Biochemist: A helical phenylalanine lies amid this site on a cyanobacterial-group HigB family toxin, from a type II toxin-antitoxin system.

The target: MEIINETELHSFAKKHSNARKALANWFDITSAAAWKSFAEVRETFRSADYVKQQVVFDIGGNNIRLISSIDCAAQRVYVLEVMTHADYDRWKA

The starting antibody Fv: VH: EVQLVESGGGLVQPGGSLRLSCAASGFTFSGYKGHWVRQAPGKGLEWVASIFTLFLLEYYADSVKGRFTISADTSKNTAYLQMNSLRAEDTAVYYCARKGNKSQPRGALAYWGQGTLVTVSS VL: DIQMTQSPSSLSASVGDRVTITCRASQSISRYFAWYQQKPGKAPKLLIYSASNRLSGVPSRFSGSRSGTDFTLTISSLQPEDFATYYCQQGFRRPFTFGQGTKVEIK

Predicted structure:
Amino acid sequence: MEIINETELHSFAKKHSNARKALANWFDITSAAAWKSFAEVRETFRSADYVKQQVVFDIGGNNIRLISSIDCAAQRVYVLEVMTHADYDRWKA
Amino acid sequence: EVQLVESGGGLVQPGGSLRLSCAASGFTFSGYKGHWVRQAPGKGLEWVASIFTLFLLEYYADSVKGRFTISADTSKNTAYLQMNSLRAEDTAVYYCARKGNKSQPRGALAYWGQGTLVTVSS
Amino acid sequence: DIQMTQSPSSLSASVGDRVTITCRASQSISRYFAWYQQKPGKAPKLLIYSASNRLSGVPSRFSGSRSGTDFTLTISSLQPEDFATYYCQQGFRRPFTFGQGTKVEIK
């Protein structure tokens, strides 16, 4: 998959040093992936969720959420926002 | 085409320092990621260090932690390995290496330089 | 650390022989596994990535397979240019580790 909007990833990693390794792992796995559907996304990331027509990844188990839009036909993942679990609960509501 | 060229190797006394460079060409950097791998004479391959500038991460083998520093200047497409407090066991050919396109898995190193020899001897 | 145990350490073979090299990971690494070829005085060359995918330009006589944590490189008909040392490598978790190598020599 091609990952779009790396600026959002960099900015969050700069502010949150404890998230750097988990985000890097997500990036590596996602870059190598060739997902054809959300089912394949869930096969790769079991905790991934489909909310408001977007794919939400649970990063690092330390309450980081990556909100994305995935275009399987174009093989692209658009990073929309990266946030804490607390911020995600407010976004979801 | 991607090309990697190492430089900066040579003969150095124990306790000395060297700075290796790895100039890359033919590649557009997104999320710049680079690796150093070494090979002692007649021995196998040993990973030394990695950098992932997108996430401000640097990784080191335990054998070099505190002595070696990896860095990159993405505007110059160049990675560096600063080697301090060199020991005889650091004697090796040092390769810079990089993964291929994004369809290849992490850790698979498709591009290698020709290596630069570091000899640590009194 | 993840240990990569490569077997055999060396082998002698003739041109045309079928050659098999194995590598076992000390824990699950999924398909984050690669094979390299290295000739004397040269840098390693990637042959196989993701356990079984040939890199573009690698001859079809090279193949890789995986069964659990056991990985196999097969050369179906050995050629003169295939006499080299072969390394396996895991890329699942840092430190990325290599097998100790298999030297393939002419009989």
């Amino acid at each position: 998959m091609e990952i779009i909007n790396e600026t959002e990833l960099h900015s969050f990693a700069k502010k949150h040093s404890n998230a750097r390794k988990a985000l890097a792992n997500w990036f590596d796995i996602t870059s190598a992936a060739a997902w054809k559907s959300f089912a394949e996304v869930r096969e790769t990331f079991r905790s991934a969720d489909y909310v408001k027509q977007q794919v939400v990844f649970d990063i690092g188990g330390n309450n980081i959420r990556l909100i994305s839009s995935i275009d399987c036909a174009a093989q692209r993942v658009y990073v929309l926002e990266v946030m804490t679990h607390a911020d995600y609960d407010r976004w979801k509501a | 085409e991607v090309q990697l060229v190492e430089s900066g190797g040579g003969l150095v006394q124990p306790g000395g320092s060297l700075r290796l460079s790895c100039a890359a060409s033919g590649f557009t950097f997104s999320g710049y990621k680079g690796h150093w791998v070494r090979q002692a004479p007649g021995k196998g391959l040993e990973w030394v260090a990695s950098i992932f500038t997108l996430f401000l991460l640097e990784y080191y083998a335990d054998s070099v932690k505190g002595r070696f520093t990896i860095s990159a200047d993405t505007s110059k497409n160049t990675a560096y390995l600063q080697m301090n407090s060199l020991r005889a066991e650091d004697t090796a050919v040092y390769y810079c290496a990089r993964k291929g396109n994004k369809s290849q898995p992490r850790g698979a190193l498709a591009y290698w330089g020709q290596g630069t020899l570091v000899t640590v001897s009194s | 650390d993840i240990q990569m145990t490569q077997s055999p350490s060396s082998l002698s073979a003739s041109v045309g022989d079928r050659v098999t090299i194995t590598c076992r990971a000390s824990q699950s690494i999924s398909r984050y596994f690669a094979w390299y070829q290295q000739k004397p005085g040269k840098a390693p060359k990637l042959l196989i990535y993701s356990a079984s995918n040939r890199l573009s330009g690698v001859p079809s006589r090279f193949s890789g397979s995986r069964s659990g944590t056991d990985f196999t490189l097969t050369i179906s008909s050995l050629q003169p240019e295939d006499f080299a040392t072969y390394y396996c490598q895991q890329g699942f978790r840092r430190p990325f580790t290599f097998g100790q190598g298999t030297k393939v020599e002419i009989k």

Structural biologist: Every structure is predicted, and the binding verdicts are computed from those models, not measured. That phenylalanine is Phe27. Binder residues carry VH or VL, numbered sequentially along each chain; the rest are the target's.

Biochemist: VH Leu57 lies against Arg20 and Lys21, while VH Tyr59 grazes Lys21 and Ala24. Would VH p.Leu57Asp/p.Tyr59Met compromise the hold?

Structural biologist: Likely, and badly. No reliable pose emerges. Aspartate might seem suited to basic neighbours, but leucine probably uses their greasy stems.

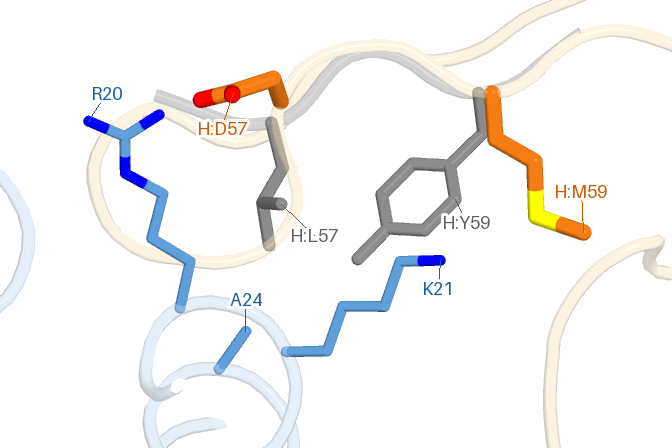
VH p.Leu57Asp/p.Tyr59Met overlaid on the earlier pose near Arg20, Lys21 and Ala24, with old side chains gray, new ones orange and target residues blue. Here and below, any dashes link polar atoms that lie close in one sampled model; the text follows the consensus of the predictions, so the two can differ.

Biochemist: VH Leu56 touches His10, Ala13, Lys14 and Arg20; VH Lys102 skims Met1, Glu2, Ser31 and Ala32. Tighter or looser after VH p.Leu56Phe/p.Lys102Ser?

Structural biologist: Tighter, by prediction, so both stay. The ring keeps leucine's partners, perhaps covering them more fully, while serine meets Ser31 and hydrogen-bonds to Ala32, backbone to backbone. Either swap could be responsible.

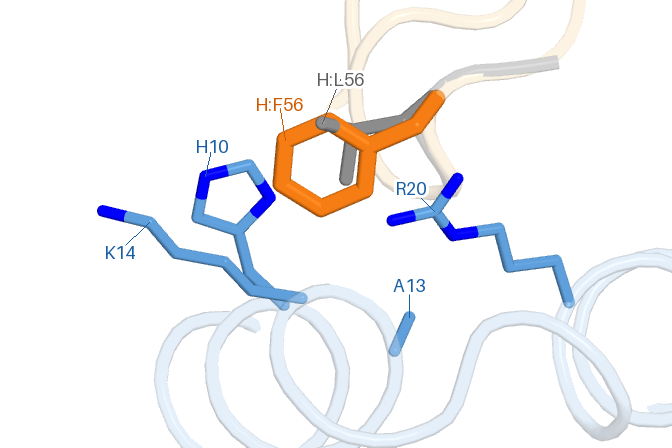
VH p.Leu56Phe beside His10, Ala13, Lys14 and Arg20.

Biochemist: VH Phe52 rests on Ala24 and Phe27, and VH Tyr59 brushes Lys21. Is VH p.Phe52Met/p.Tyr59Asn likely to hurt?

Structural biologist: Yes, it likely hurts greatly. Methionine keeps only Ala24, and asparagine has no lasting partner. Losing ring-to-ring packing with Phe27 may contribute.

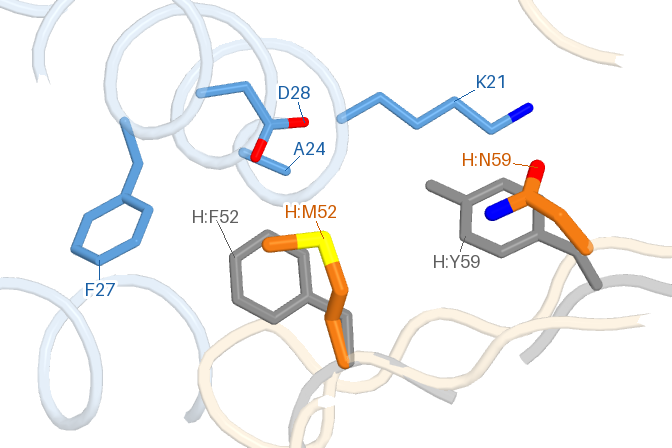
VH p.Phe52Met/p.Tyr59Asn with Lys21, Ala24 and Phe27.

Biochemist: VH Ser30 hydrogen-bonds to Glu6; VH Phe55 nestles among Leu9, Leu23, Ala24 and Phe27. What would you expect from VH p.Ser30Lys/p.Phe55Ile?

Structural biologist: Expect far weaker binding, with no dependable pose. Branched isoleucine may fill that hydrophobic pocket poorly, though serine's bond is also at stake.

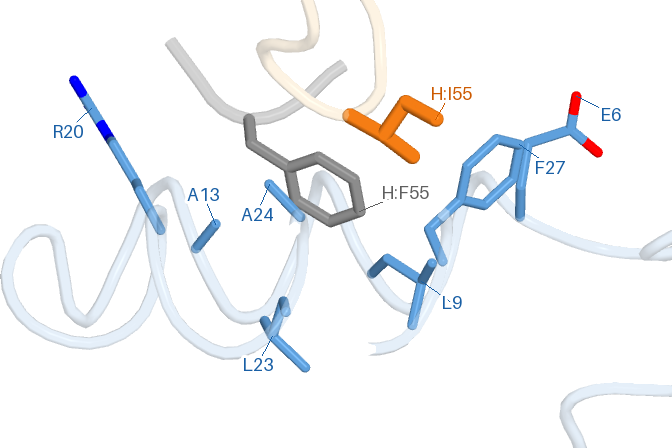
VH p.Phe55Ile among Leu9, Leu23, Ala24 and Phe27.

Biochemist: Would VH p.Phe55Tyr/p.Leu57Val, at that pocket and the Arg20–Lys21 patch, compromise the hold?

Structural biologist: Yes, likely. Both keep their partners and tyrosine adds His10, but the pose shifts. VH Tyr59 gains Lys21 and VL Tyr32 gains Ile29, while VH Ser30 and VH Leu54 lose Glu6, and the latter's backbone bond to His10 breaks. Perhaps the pocket accommodates a hydroxyl poorly.

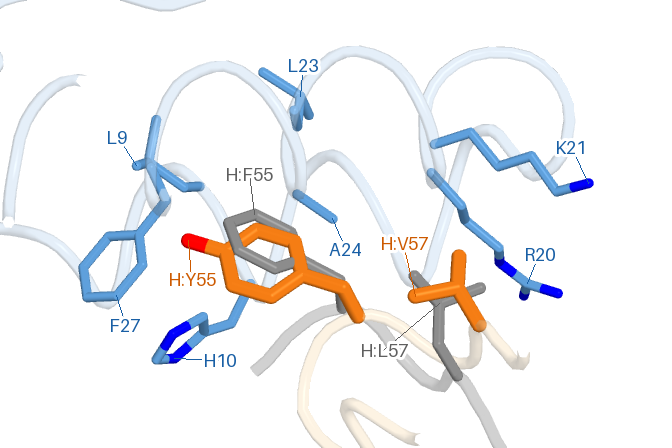
VH p.Phe55Tyr/p.Leu57Val with Leu9, His10, Arg20, Lys21 and Phe27.

Biochemist: VH Ser103 only grazes Ser31 and Ala32. Tighter or looser with VH p.Phe55Ala/p.Ser103Gly, which also alters the pocket residue?

Structural biologist: Much looser, the prediction says, without a settled pose. Alanine would leave the pocket mostly empty, and glycine may slacken CDR-H3.

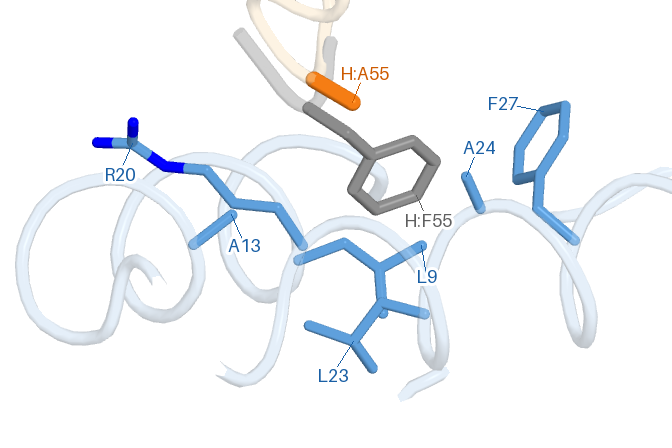
VH p.Phe55Ala overlaid on the earlier pose near Leu9, Leu23 and Phe27.

Biochemist: Is VH p.Ser103Tyr alone, at that light contact, likely to hurt?

Structural biologist: No, it should help, and it joins the best design so far. Tyrosine reaches Ala34, probably covering surface beyond serine's reach.

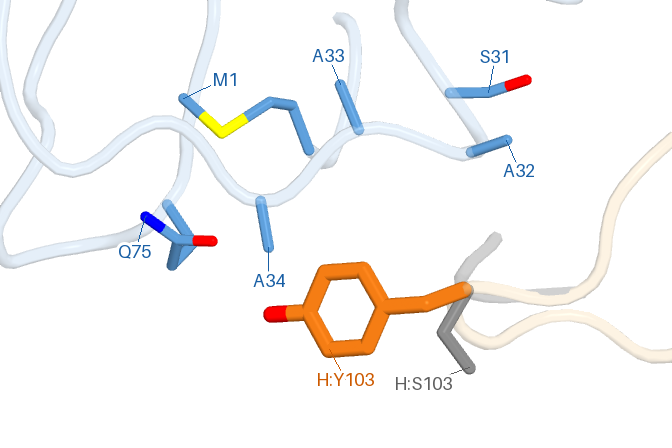
VH p.Ser103Tyr near Ser31, Ala32 and Ala34.

Biochemist: VH Pro105 skims Ala32; VH Arg106 hydrogen-bonds to Asn25 and salt-bridges Asp28. What about VH p.Pro105Thr/p.Arg106Pro?

Structural biologist: Expect weaker binding. Threonine still skims Ala32, and proline touches Asp28 and Ala32 but cannot replace arginine's polar bonds. VL Arg94 picks up a bridge to Asp28, apparently insufficient compensation.

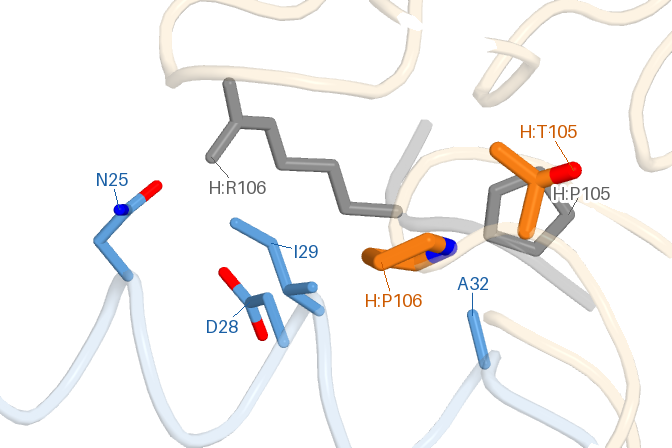
VH p.Pro105Thr/p.Arg106Pro beside Asn25, Asp28 and Ala32.

Biochemist: VL Tyr32 brushes Ile29, and VH Leu57 still covers Arg20 and Lys21. Would VH p.Leu57Asn with VL p.Tyr32Asp compromise the hold?

Structural biologist: Likely, and severely; the binder finds no convincing placement. Both swaps trade packing surface for short polar groups, so either could matter.

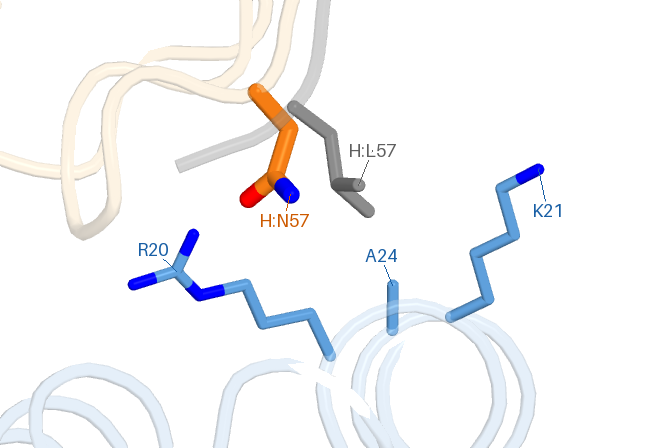
VH p.Leu57Asn overlaid on the earlier pose near Arg20 and Lys21.

Biochemist: Back at the pocket and the Arg20–Lys21 patch, tighter or looser after VH p.Phe55Tyr/p.Leu57Pro?

Structural biologist: Predicted far looser, with no trustworthy pose. The same tyrosine fared less badly alongside valine, so proline may distort CDR-H2.

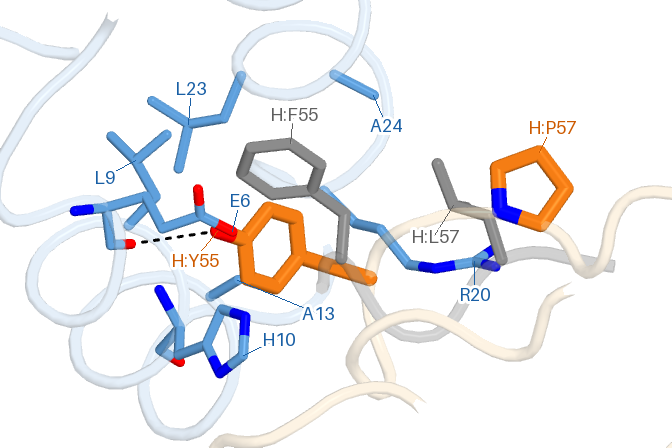
VH p.Phe55Tyr/p.Leu57Pro near Leu9, Arg20, Leu23 and Ala24.

Biochemist: VH Leu54 contacts Glu6, His10 and Phe27, its backbone bonding to His10; VH Ser30 bonds to Glu6. Is VH p.Ser30Leu/p.Leu54Ser likely to hurt?

Structural biologist: Yes, probably a great deal. The pose becomes uncertain. A hydroxyl and a hydrophobic contact go together, so blame is unclear.

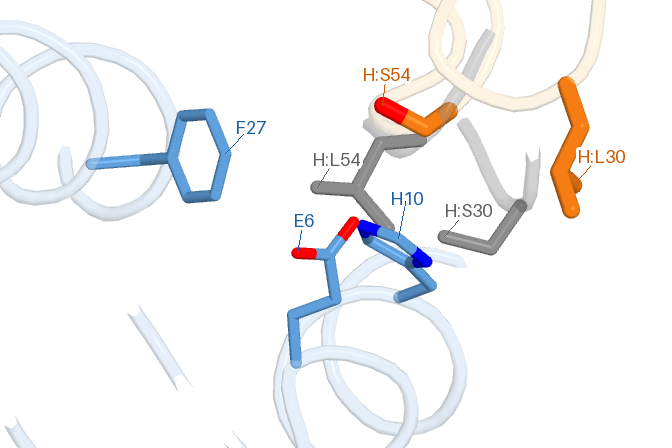
VH p.Ser30Leu/p.Leu54Ser beside Glu6, His10 and Phe27.

Biochemist: And what would you expect from VH p.Leu54Ser alone?

Structural biologist: Expect much weaker binding, again without a reliable pose. This swap suffices. Serine could still make the backbone bond, so leucine's packing is probably what counts.

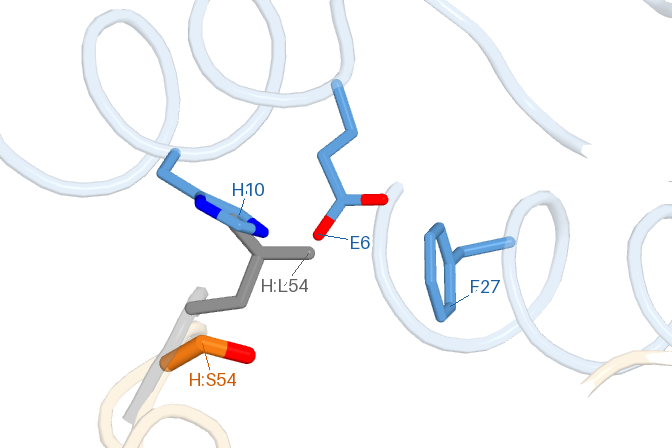
VH p.Leu54Ser with Glu6, His10 and Phe27.

Biochemist: VH Tyr103 leans on Ala34. Would VH p.Tyr103Glu compromise the hold?

Structural biologist: Yes, likely. Glutamate makes no persistent contact, presumably preferring water to alanine's methyl group.

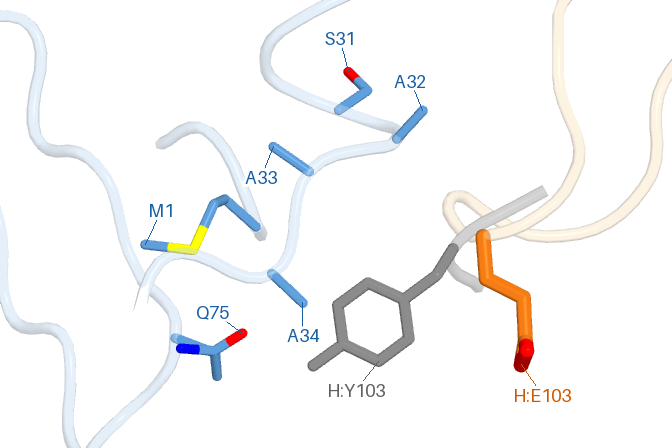
VH p.Tyr103Glu near Ser31, Ala32 and Ala34.

Biochemist: VH Phe56 spans His10, Ala13, Lys14 and Arg20. Tighter or looser after VH p.Phe56Trp/p.Tyr103Leu, which also changes Ala34's partner?

Structural biologist: Far looser in the model, which cannot place the binder confidently. Tryptophan may be too bulky, or leucine too short.

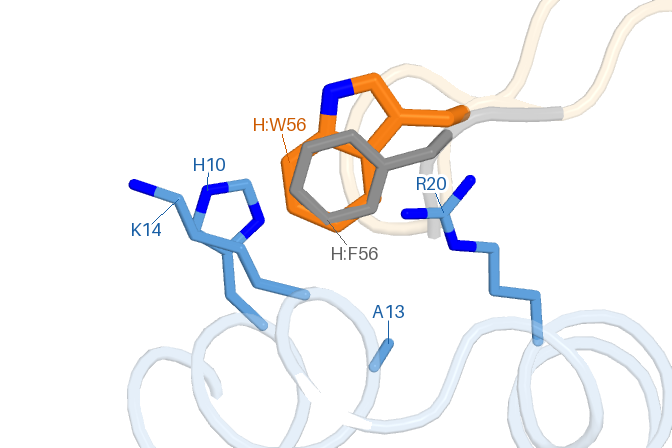
VH p.Phe56Trp beside His10, Ala13, Lys14 and Arg20.

Biochemist: VH Lys33 salt-bridges Asp28. Is VH p.Lys33His likely to hurt?

Structural biologist: Yes, it likely does. Histidine hydrogen-bonds to Asp28 but is mostly uncharged, suggesting that the charge matters.

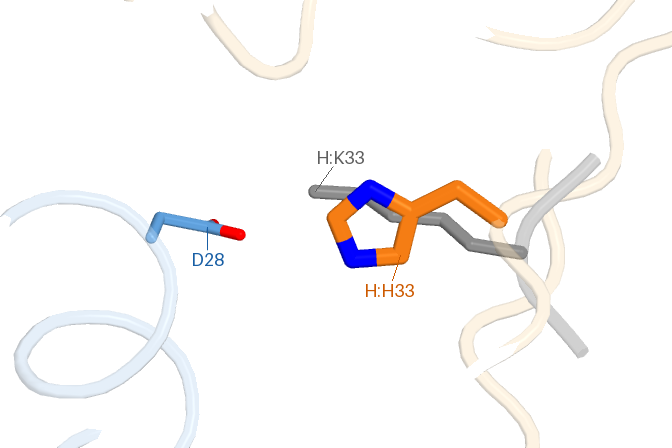
VH p.Lys33His facing Asp28.

Biochemist: VH Gly31 hardly reaches Glu6, and VL Phe92 has no stable contact. What would you expect from VH p.Gly31Lys with VL p.Phe92Tyr?

Structural biologist: Expect stronger binding; both carry forward. Lysine lies along Glu6 and Phe27 and hydrogen-bonds to Ile3's backbone. VH Tyr103 gains a backbone bond with Ser31, though VH Arg106 loses its Asp28 bridge. VL Tyr92 stays unengaged, making lysine the likelier cause, but no step separates them.

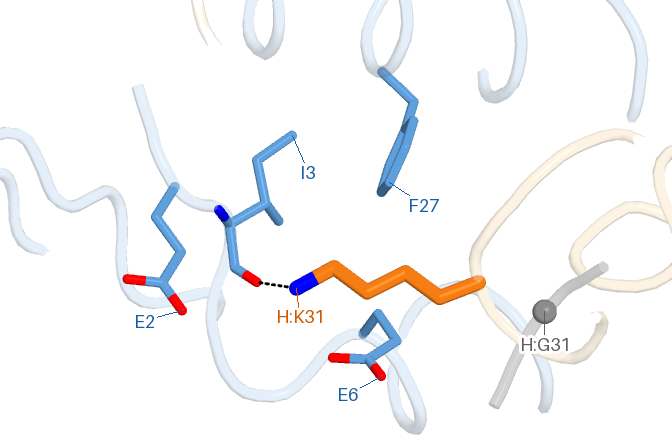
VH p.Gly31Lys among Ile3, Glu6 and Phe27.

Biochemist: VH Leu54 still sits against Glu6, His10 and Phe27. Would VH p.Leu54Phe compromise the hold?

Structural biologist: Yes, likely. The ring keeps Glu6 and His10, backbone bond included, but loses Phe27, and VH Lys31 loses Ile3, Glu6 and Phe27. Crowding seems plausible.

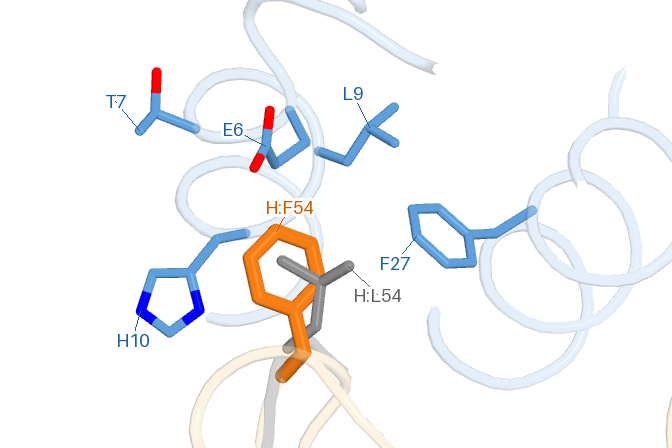
VH p.Leu54Phe beside Glu6, His10 and Phe27.

Biochemist: VH Phe52 covers Ala24 and Phe27; VH Arg106 touches Asp28. Tighter or looser after VH p.Phe52Tyr/p.Arg106Val?

Structural biologist: Looser, as modelled. Tyrosine keeps Ala24 and hydrogen-bonds to Asp28 but leaves Phe27. Valine still touches Asp28, and VH Lys31 loses its Ile3 bond. The new hydrogen bond may draw the ring out of place.

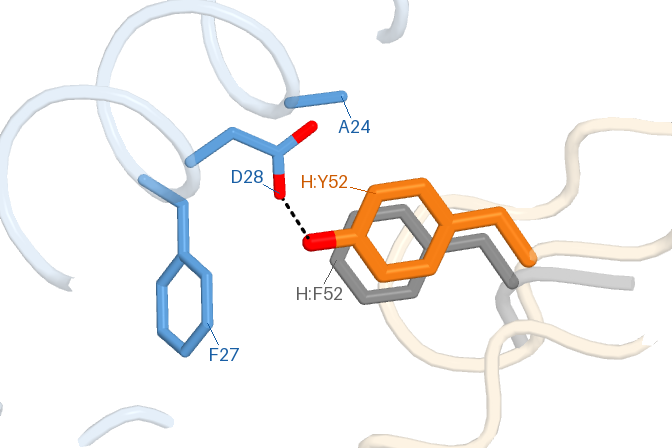
VH p.Phe52Tyr with Ala24, Phe27 and Asp28.

Biochemist: Which design comes out best?

Structural biologist: The one with VH p.Gly31Lys/p.Leu56Phe/p.Lys102Ser/p.Ser103Tyr and VL p.Phe92Tyr, predicted to bind far better than the start, with a confident interface.

Its sequence: VH: EVQLVESGGGLVQPGGSLRLSCAASGFTFSKYKGHWVRQAPGKGLEWVASIFTLFFLEYYADSVKGRFTISADTSKNTAYLQMNSLRAEDTAVYYCARKGNSYQPRGALAYWGQGTLVTVSS VL: DIQMTQSPSSLSASVGDRVTITCRASQSISRYFAWYQQKPGKAPKLLIYSASNRLSGVPSRFSGSRSGTDFTLTISSLQPEDFATYYCQQGYRRPFTFGQGTKVEIK

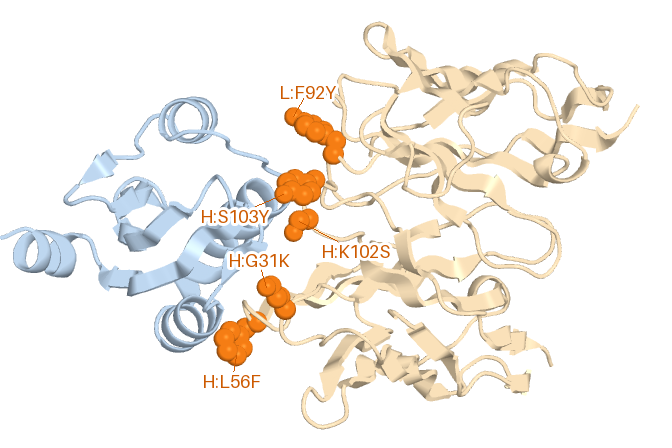
The whole final complex, target pale blue and binder pale orange, with changed side chains as orange spheres.

Biochemist: So what does this target want?

Structural biologist: The predictions favor a hydrophobic CDR-H2: VH Phe52, VH Leu54 and VH Phe55 around Phe27, VH Phe56 beside His10, and VH Leu57 across Arg20 and Lys21. Around that core, they favor VH Lys33's charge against Asp28, with VH Arg106 alongside, and VH Lys31 reaching Ile3. In the final model, small VH Ser102 bonds to Met1's backbone, while aromatic VH Tyr103 covers Ala34 and bonds to Gln75 and Ser31.

They disfavor serine or phenylalanine at VH 54, histidine at VH 33 and glutamate at VH 103. Replacing VH Phe52, VH Phe55 or VH Leu57 also looks unwise, although that evidence comes only from paired swaps.